Student: How does a nanobody grip a site that mixes lysine and arginine charges with exposed backbone and a few greasy side chains? The target is a PARP-type domain-containing protein from an unclassified Flavobacterium.

Target sequence: MAIIIEGRSKCKICGMTMSSKEDLIAFPRFTINEKDPLYFFYDRVFHKECFLNHSQKKNLIEKLIRDGYFDEYKNILDRLENEIK

Starting nanobody: QVQLVESGGGSAQPGGSLRLSCAVSGSTFDNYGVGWFRQAPGKQRELVARIYSTYDFTNYADSVKGRFTISRDNGWNTVYLQSNSLKPEDSAVYYCNVLDISGSNYDDPDYWGQGTQVTVSS

Folding the sequences together gives this model.
């Protein structure tokens, strides 16, 4: 479960503060492996656009879907698959 | 605390190159990112590139991919931005920044340099 503090929490991709008025994406506690490159996203909130431009976006979403988070992330998966076209 | 000093700015011709340096001093965090930002007059400050102490990936703005390369020395005393194939739209003040990515810190202090001007003639 990831939450923000208005005007104080920073997106760790862009380094800028976040607010609830922005389009944000949050990730759960999906792994115990701190050496996984995807641990960067563990229990964190990001600007959605920052995430969608990140090189690891497909790797993370595919992992989350495999691990049972389909309902939470299926719309994001559909969007990423449409970018292939 | 963390202090950041940028250098390497100046004037260039279109197609030229500049290498920006960010000298990082003081205590850093256990897990952090060092970023280069730029701000042109009348525009919002934007991330150009970021490199991380623990992760192998880097982040680049789409407008600089393939032209700019962020790197660091072995001791993490200096972070570089090698800026090739420069265009007039790259003209801006370039800032260095340190971002703490250790744990769930909700009070994230800002560490910024003073900036260095890059001007690419049209």
């Amino acid at each position: 479960m990831a939450i923000i503090i208005e005007g104080r929490s920073k997106c760790k991709i862009c380094g800028m503060t976040m607010s609830s008025k922005e389009d944000l994406i949050a990730f759960p506690r999906f792994t115990i492996n701190e050496k996984d490159p995807l641990y960067f996203f563990y229990d964190r909130v990001f600007h959605k656009e920052c995430f969608l431009n990140h090189s690891q976006k497909k790797n993370l979403i595919e992992k989350l879907i495999r691990d049972g988070y389909f309902d939470e992330y299926k719309n994001i998966l559909d969007r990423l698959e449409n970018e292939i076209k | 605390q963390v202090q950041l000093v940028e250098s390497g700015g100046g004037s260039a011709q279109p197609g030229g190159s500049l290498r920006l340096s960010c000298a990082v001093s003081g205590s850093t965090f256990d897990n952090y990112g060092v970023g280069w930002f730029r701000q042109a007059p009348g525009k919002q400050r934007e991330l150009v590139a970021r490199i991380y102490s623990t992760y192998d990936f880097t982040n680049y703005a789409d407008s600089v991919k393939g032209r700019f390369t962020i790197s660091r020395d072995n001791g993490w005393n200096t972070v570089y931005l090698q800026s090739n194939s420069l265009k007039p739209e790259d003209s801006a003040v370039y800032y260095c920044n340190v971002l703490d990515i250790s744990g769930s810190n909700y009070d994230d202090p800002d560490y910024w340099g003073q900036g260095t001007q890059v001007t690419v003639s049209s």

Tutor: It has to balance charge pairing, hydrogen bonding and close packing. Every structure here is predicted, and every binding outcome is inferred from those structures, not measured. Numbering runs sequentially along each chain, without an antibody scheme, and mutations are always in the binder.

Student: The first variant combines T58D, N105D and D108W. In CDR2, Thr58 has no steady contact. In CDR3, Asn105 grazes target Lys12, while Asp108 salt-bridges to it and contacts Lys10.

Tutor: Computed binding goes up, and this becomes the baseline. Asp58 hydrogen-bonds to target Ser55, Asp105 brushes Arg44, and Trp108 lies against Lys10, Cys11, Lys12 and Arg44. A broad ring may suit those long side chains, though the three mutations share the credit.

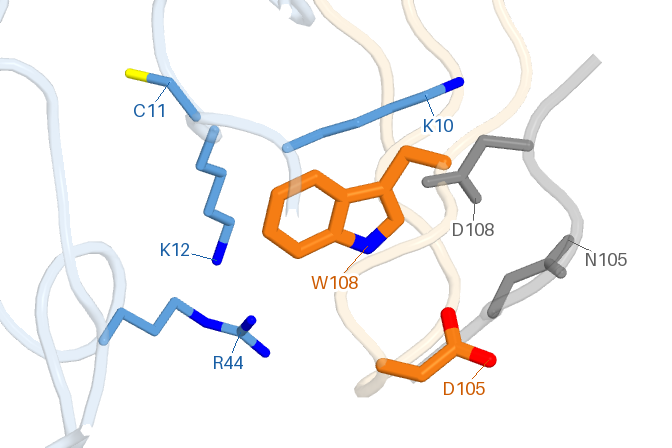
D108W and N105D near target Lys10, Cys11, Lys12 and Arg44, with old side chains gray, new ones orange and target residues blue. The close-ups each come from a single predicted structure, whose polar contacts are dashed; the description keeps to bonds found in a majority of the models.

Student: What about F29L in CDR1, where Phe29 makes no lasting target contact?

Tutor: It is predicted to be harmful. Leu29 makes none either, but binder Asn59 and Tyr60 lose target Asn53, suggesting an indirect effect.

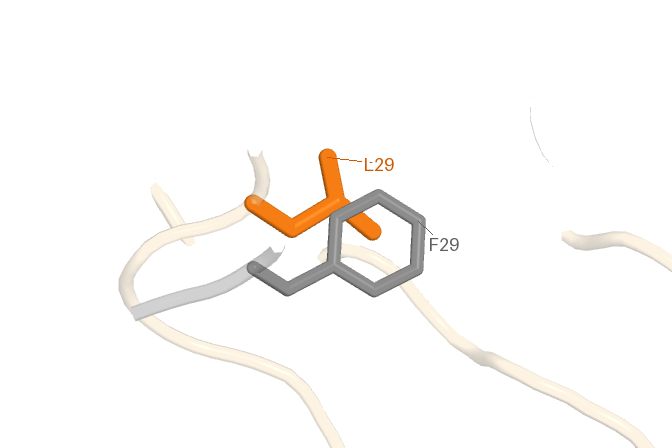
F29L, with no target residue close enough to draw.

Student: And Y52V with N59S in CDR2? Tyr52 rests on target Phe40; Asn59 touches Ile13, Asn53 and His54.

Tutor: Computed binding drops sharply, and no reliable pose emerges. Both replacements are shorter and may leave gaps.

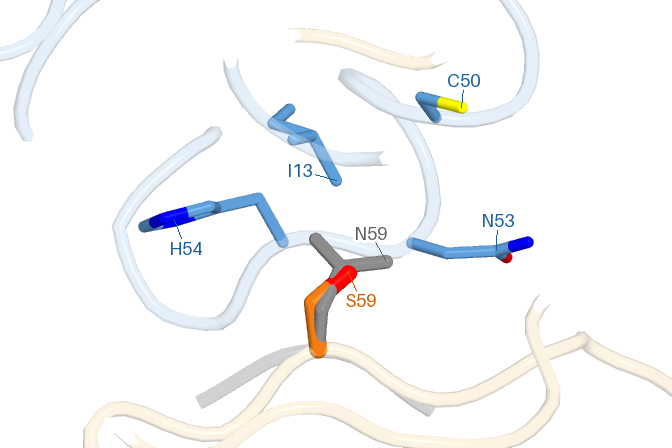
N59S laid onto the baseline pose, near target Ile13, Cys50, Asn53 and His54.

Student: Consider Y55N, Y106D and W108D. Tyr55 meets target Phe40, Tyr106 skims Arg8, Lys10 and Arg44, and Trp108 covers the Lys10 patch.

Tutor: The calculation strongly disfavors this variant and cannot place it confidently. Three aromatic rings vanish together, so none can be singled out.

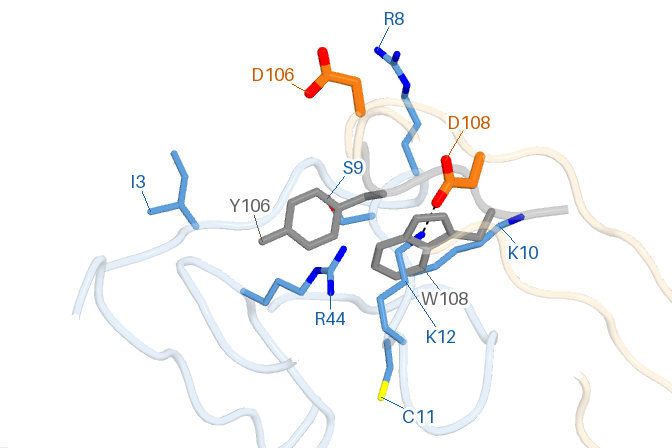
W108D and Y106D near target Arg8, Lys10, Lys12 and Arg44.

Student: What does W108D do alone, taking the ring off target Lys10, Cys11, Lys12 and Arg44?

Tutor: It is expected to give a weaker binder. Asp108 regains the Lys12 salt bridge but leaves Cys11 and Arg44. Broad packing appears more valuable here than that charge pair.

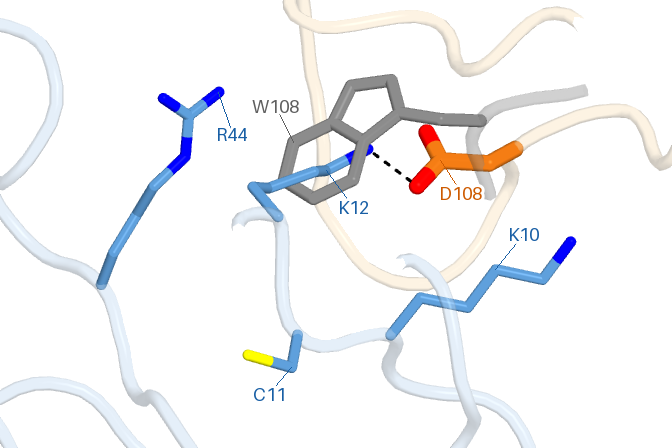
W108D beside target Lys10, Cys11, Lys12 and Arg44.

Student: How about D58Q? Asp58 hydrogen-bonds to target Ser55, including backbone to backbone.

Tutor: Computed binding goes down. Gln58 keeps a bond to Ser55 but loses the backbone pairing, and neighboring binder residues release Asn53. The shorter aspartate may seat this stretch better.

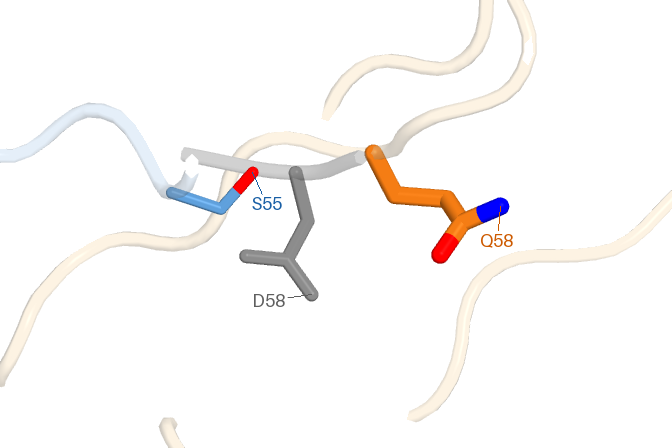
D58Q beside target Ser55.

Student: And D110T in CDR3, where Asp110 only brushes target Gly15?

Tutor: That is predicted to be helpful and joins the baseline. Thr110 settles against Gly15, and binder Phe57 gains target Pro37. A small neutral side chain probably approaches glycine more easily than a charge with no partner.

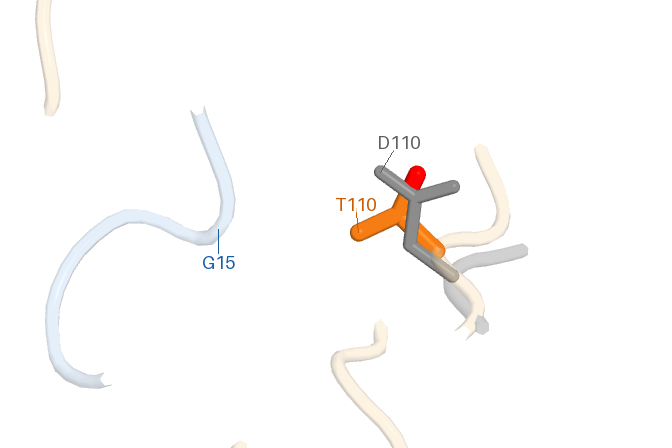
D110T beside target Gly15.

Student: What happens with F57L? CDR2's Phe57 nestles among target Pro37, Phe40, His54 and Gln56.

Tutor: The variant is expected to be a far weaker binder, with no dependable pose. Leucine is also hydrophobic, so the ring's size and flatness probably matter.

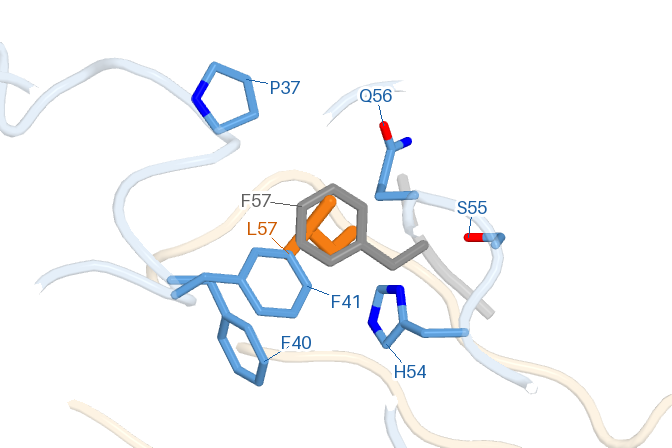
F57L among target Pro37, Phe40, His54 and Gln56.

Student: Suppose F57L comes with Y106N. Besides Phe57's contacts, that affects Tyr106, which now lies against target Ser9, Met18 and Arg44 and hydrogen-bonds to Val45's backbone.

Tutor: The pair is heavily disfavored by the calculation, and its placement is uncertain. F57L does that alone, so this says little about Asn106.

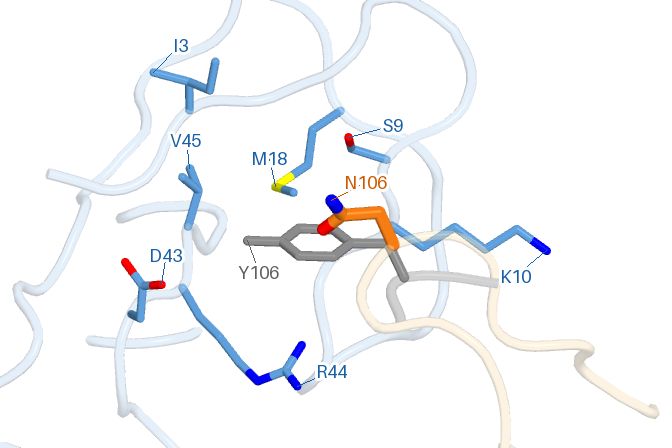
Y106N near target Ser9, Met18, Arg44 and Val45.

Student: What about L99I with Y106D? CDR3's Leu99 touches target Lys12 and Gly15, and Tyr106 has those same contacts.

Tutor: This is expected to be a stronger binder, and both mutations enter the baseline. Ile99 makes only glancing contact, while Asp106 salt-bridges to target Arg44, touches Ser9 and pairs backbones with Lys10. Binder Trp112 also reaches target Met16. The charge pairing is a plausible cause, though neither mutation is isolated. Y106D's earlier appearance came with two other lost rings, which may have masked any benefit.

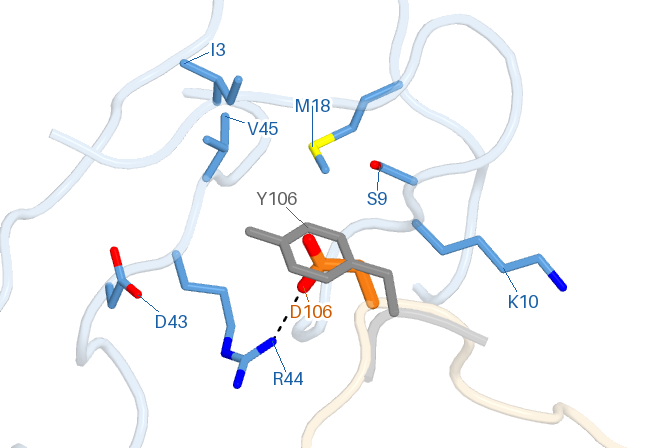
Y106D near target Ser9, Lys10, Met18 and Arg44.

Student: Take N59D with D107E. Asn59 now hydrogen-bonds to target Cys50's backbone and touches His54; Asp107 salt-bridges to Lys10.

Tutor: Computed binding falls steeply, leaving no trustworthy pose. Aspartate lacks asparagine's hydrogen-bond donor, and glutamate lengthens the reach to Lys10. Either could be responsible.

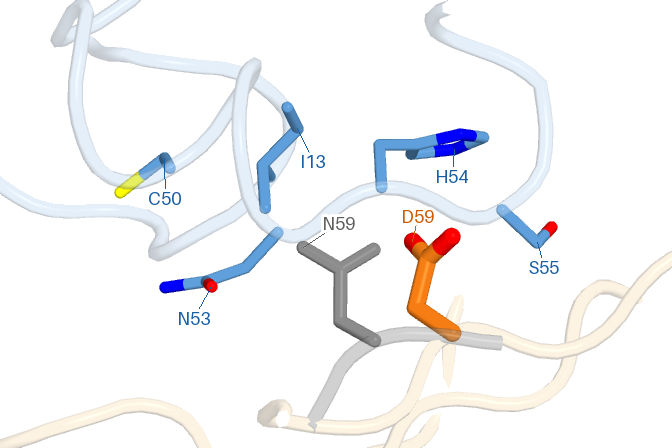
N59D near target Cys50, Asn53 and His54.

Student: And N31D in CDR1, where Asn31 has no steady target contact?

Tutor: It is predicted to be harmless, with no real gain, so the baseline stays. Asp31 likewise finds no partner.

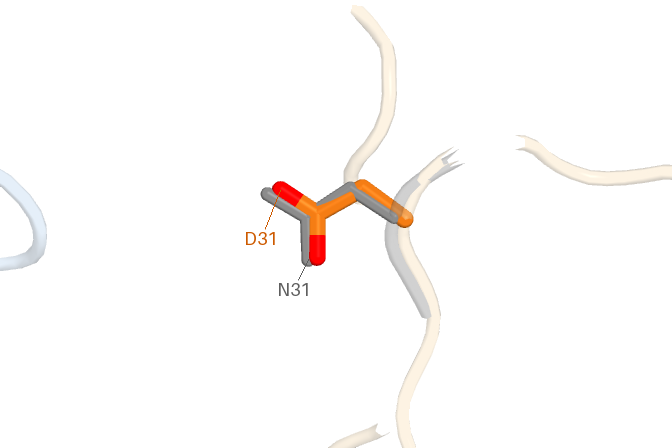
N31D, with no target residue near enough to show.

Student: How do F57V, N59L and W108E fare? Phe57 sits by target Pro37 and Phe40, Asn59 bonds to Cys50, and Trp108 covers Lys10, Lys12 and Arg44.

Tutor: They are predicted to be very harmful, and no convincing complex forms. Losing two rings and a polar side chain probably undermines both CDR2 and CDR3.

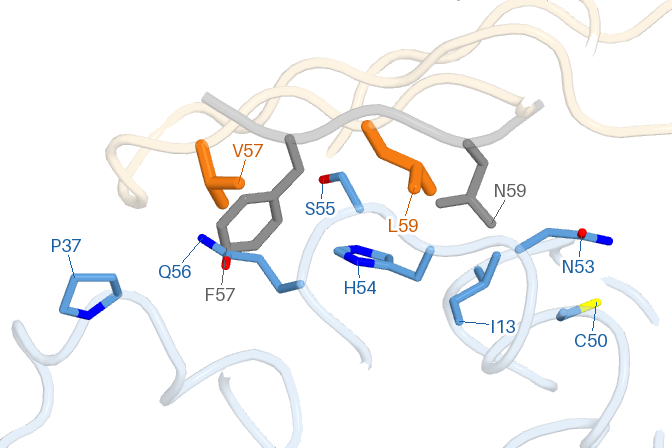
F57V and N59L near target Pro37, Cys50, His54 and Gln56.

Student: What of I99K? Ile99 lightly touches target Cys11, Lys12, Cys14 and Gly15.

Tutor: The calculation strongly disfavors it and finds no secure pose. Lysine likely brings a positive charge too near target Lys12, so even a light contact can restrict the chemistry.

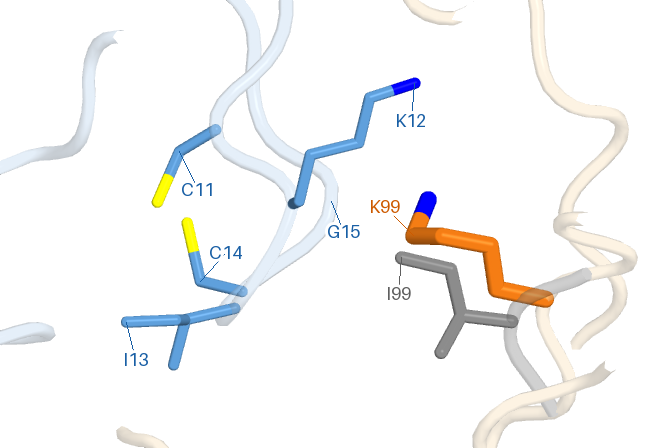
I99K beside target Cys11, Lys12, Cys14 and Gly15.

Student: And W108D on the present baseline, where Trp108 bonds to target Lys10's backbone and lies across Lys10, Lys12 and Arg44?

Tutor: Computed binding goes down much further than before, and the pose becomes unreliable. Perhaps, with Tyr106 gone, the loop depends more on this ring.

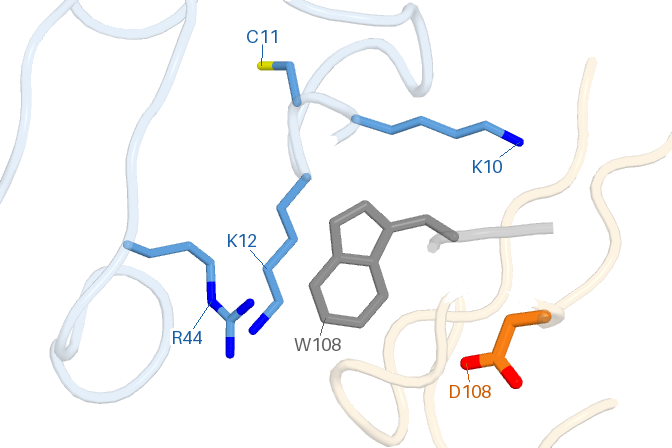
W108D laid onto the baseline pose, near target Lys10, Cys11, Lys12 and Arg44.

Student: What does Y52T do, given Tyr52's contact with target Phe40?

Tutor: It is expected to make a much weaker binder, without a credible pose. Threonine, like valine earlier, is probably too short to reach Phe40.

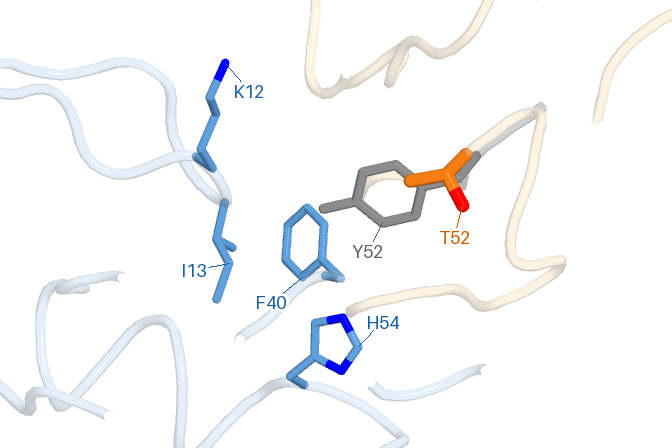
Y52T near target Lys12, Ile13, Phe40 and His54.

Student: How about Y52F, I99L and P109I? Tyr52 meets target Phe40, Ile99 skims the stretch around Lys12, and Pro109 has no steady contact.

Tutor: The combination is disfavored by the calculation, though it keeps a pose. Phe52 still meets Phe40, Leu99 touches Gly15, and Ile109 finds no partner. Binder Asp107 loses its Lys10 salt bridge and Ile101 leaves Phe40. Removing proline may loosen CDR3, but the cause is unresolved.

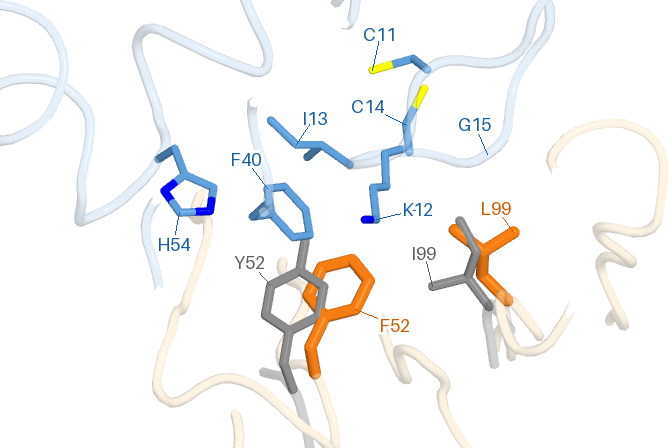
Y52F and I99L near target Lys12, Gly15, Phe40 and His54.

Student: Which design comes out best overall?

Tutor: The baseline carrying T58D, L99I, N105D, Y106D, D108W and D110T. It is expected to be a far stronger binder than the start, although its predicted interface is only moderately confident.

Final nanobody: QVQLVESGGGSAQPGGSLRLSCAVSGSTFDNYGVGWFRQAPGKQRELVARIYSTYDFDNYADSVKGRFTISRDNGWNTVYLQSNSLKPEDSAVYYCNVIDISGSDDDWPTYWGQGTQVTVSS

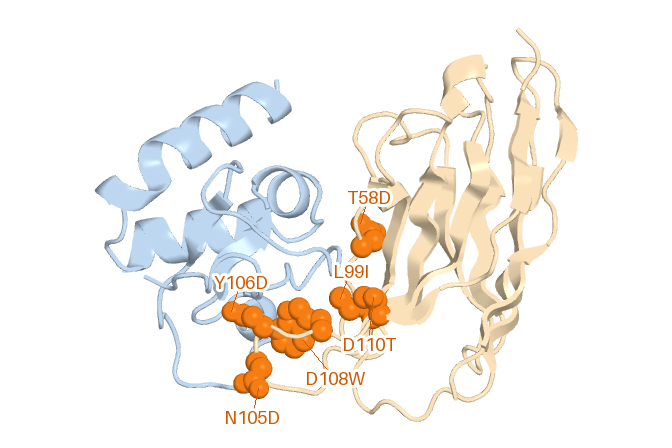
The whole final complex, with the target pale blue, the binder pale orange and side chains that differ from the start as orange spheres.

Student: So what does this target want from a binder?

Tutor: The predictions favor aromatic rings around target Pro37 and Phe40, supported most clearly at binder positions 52 and 57, with Tyr55 alongside. They favor Asp58 against target Ser55 and retain Asn59 near Cys50, although 59 is never changed alone.

At the target's basic patch, they favor Trp108 across Lys10, Lys12 and Arg44, with Asp106 and Asp107 supplying salt bridges, though the aspartates' separate contributions are unknown. Near target Gly15, they favor neutral side chains, threonine at 110 and an aliphatic residue at 99.

They argue against shrinking the rings at 52 and 57, putting lysine at 99, trading Trp108 for an acid, or assuming that a residue outside the interface, such as Phe29, is free to change.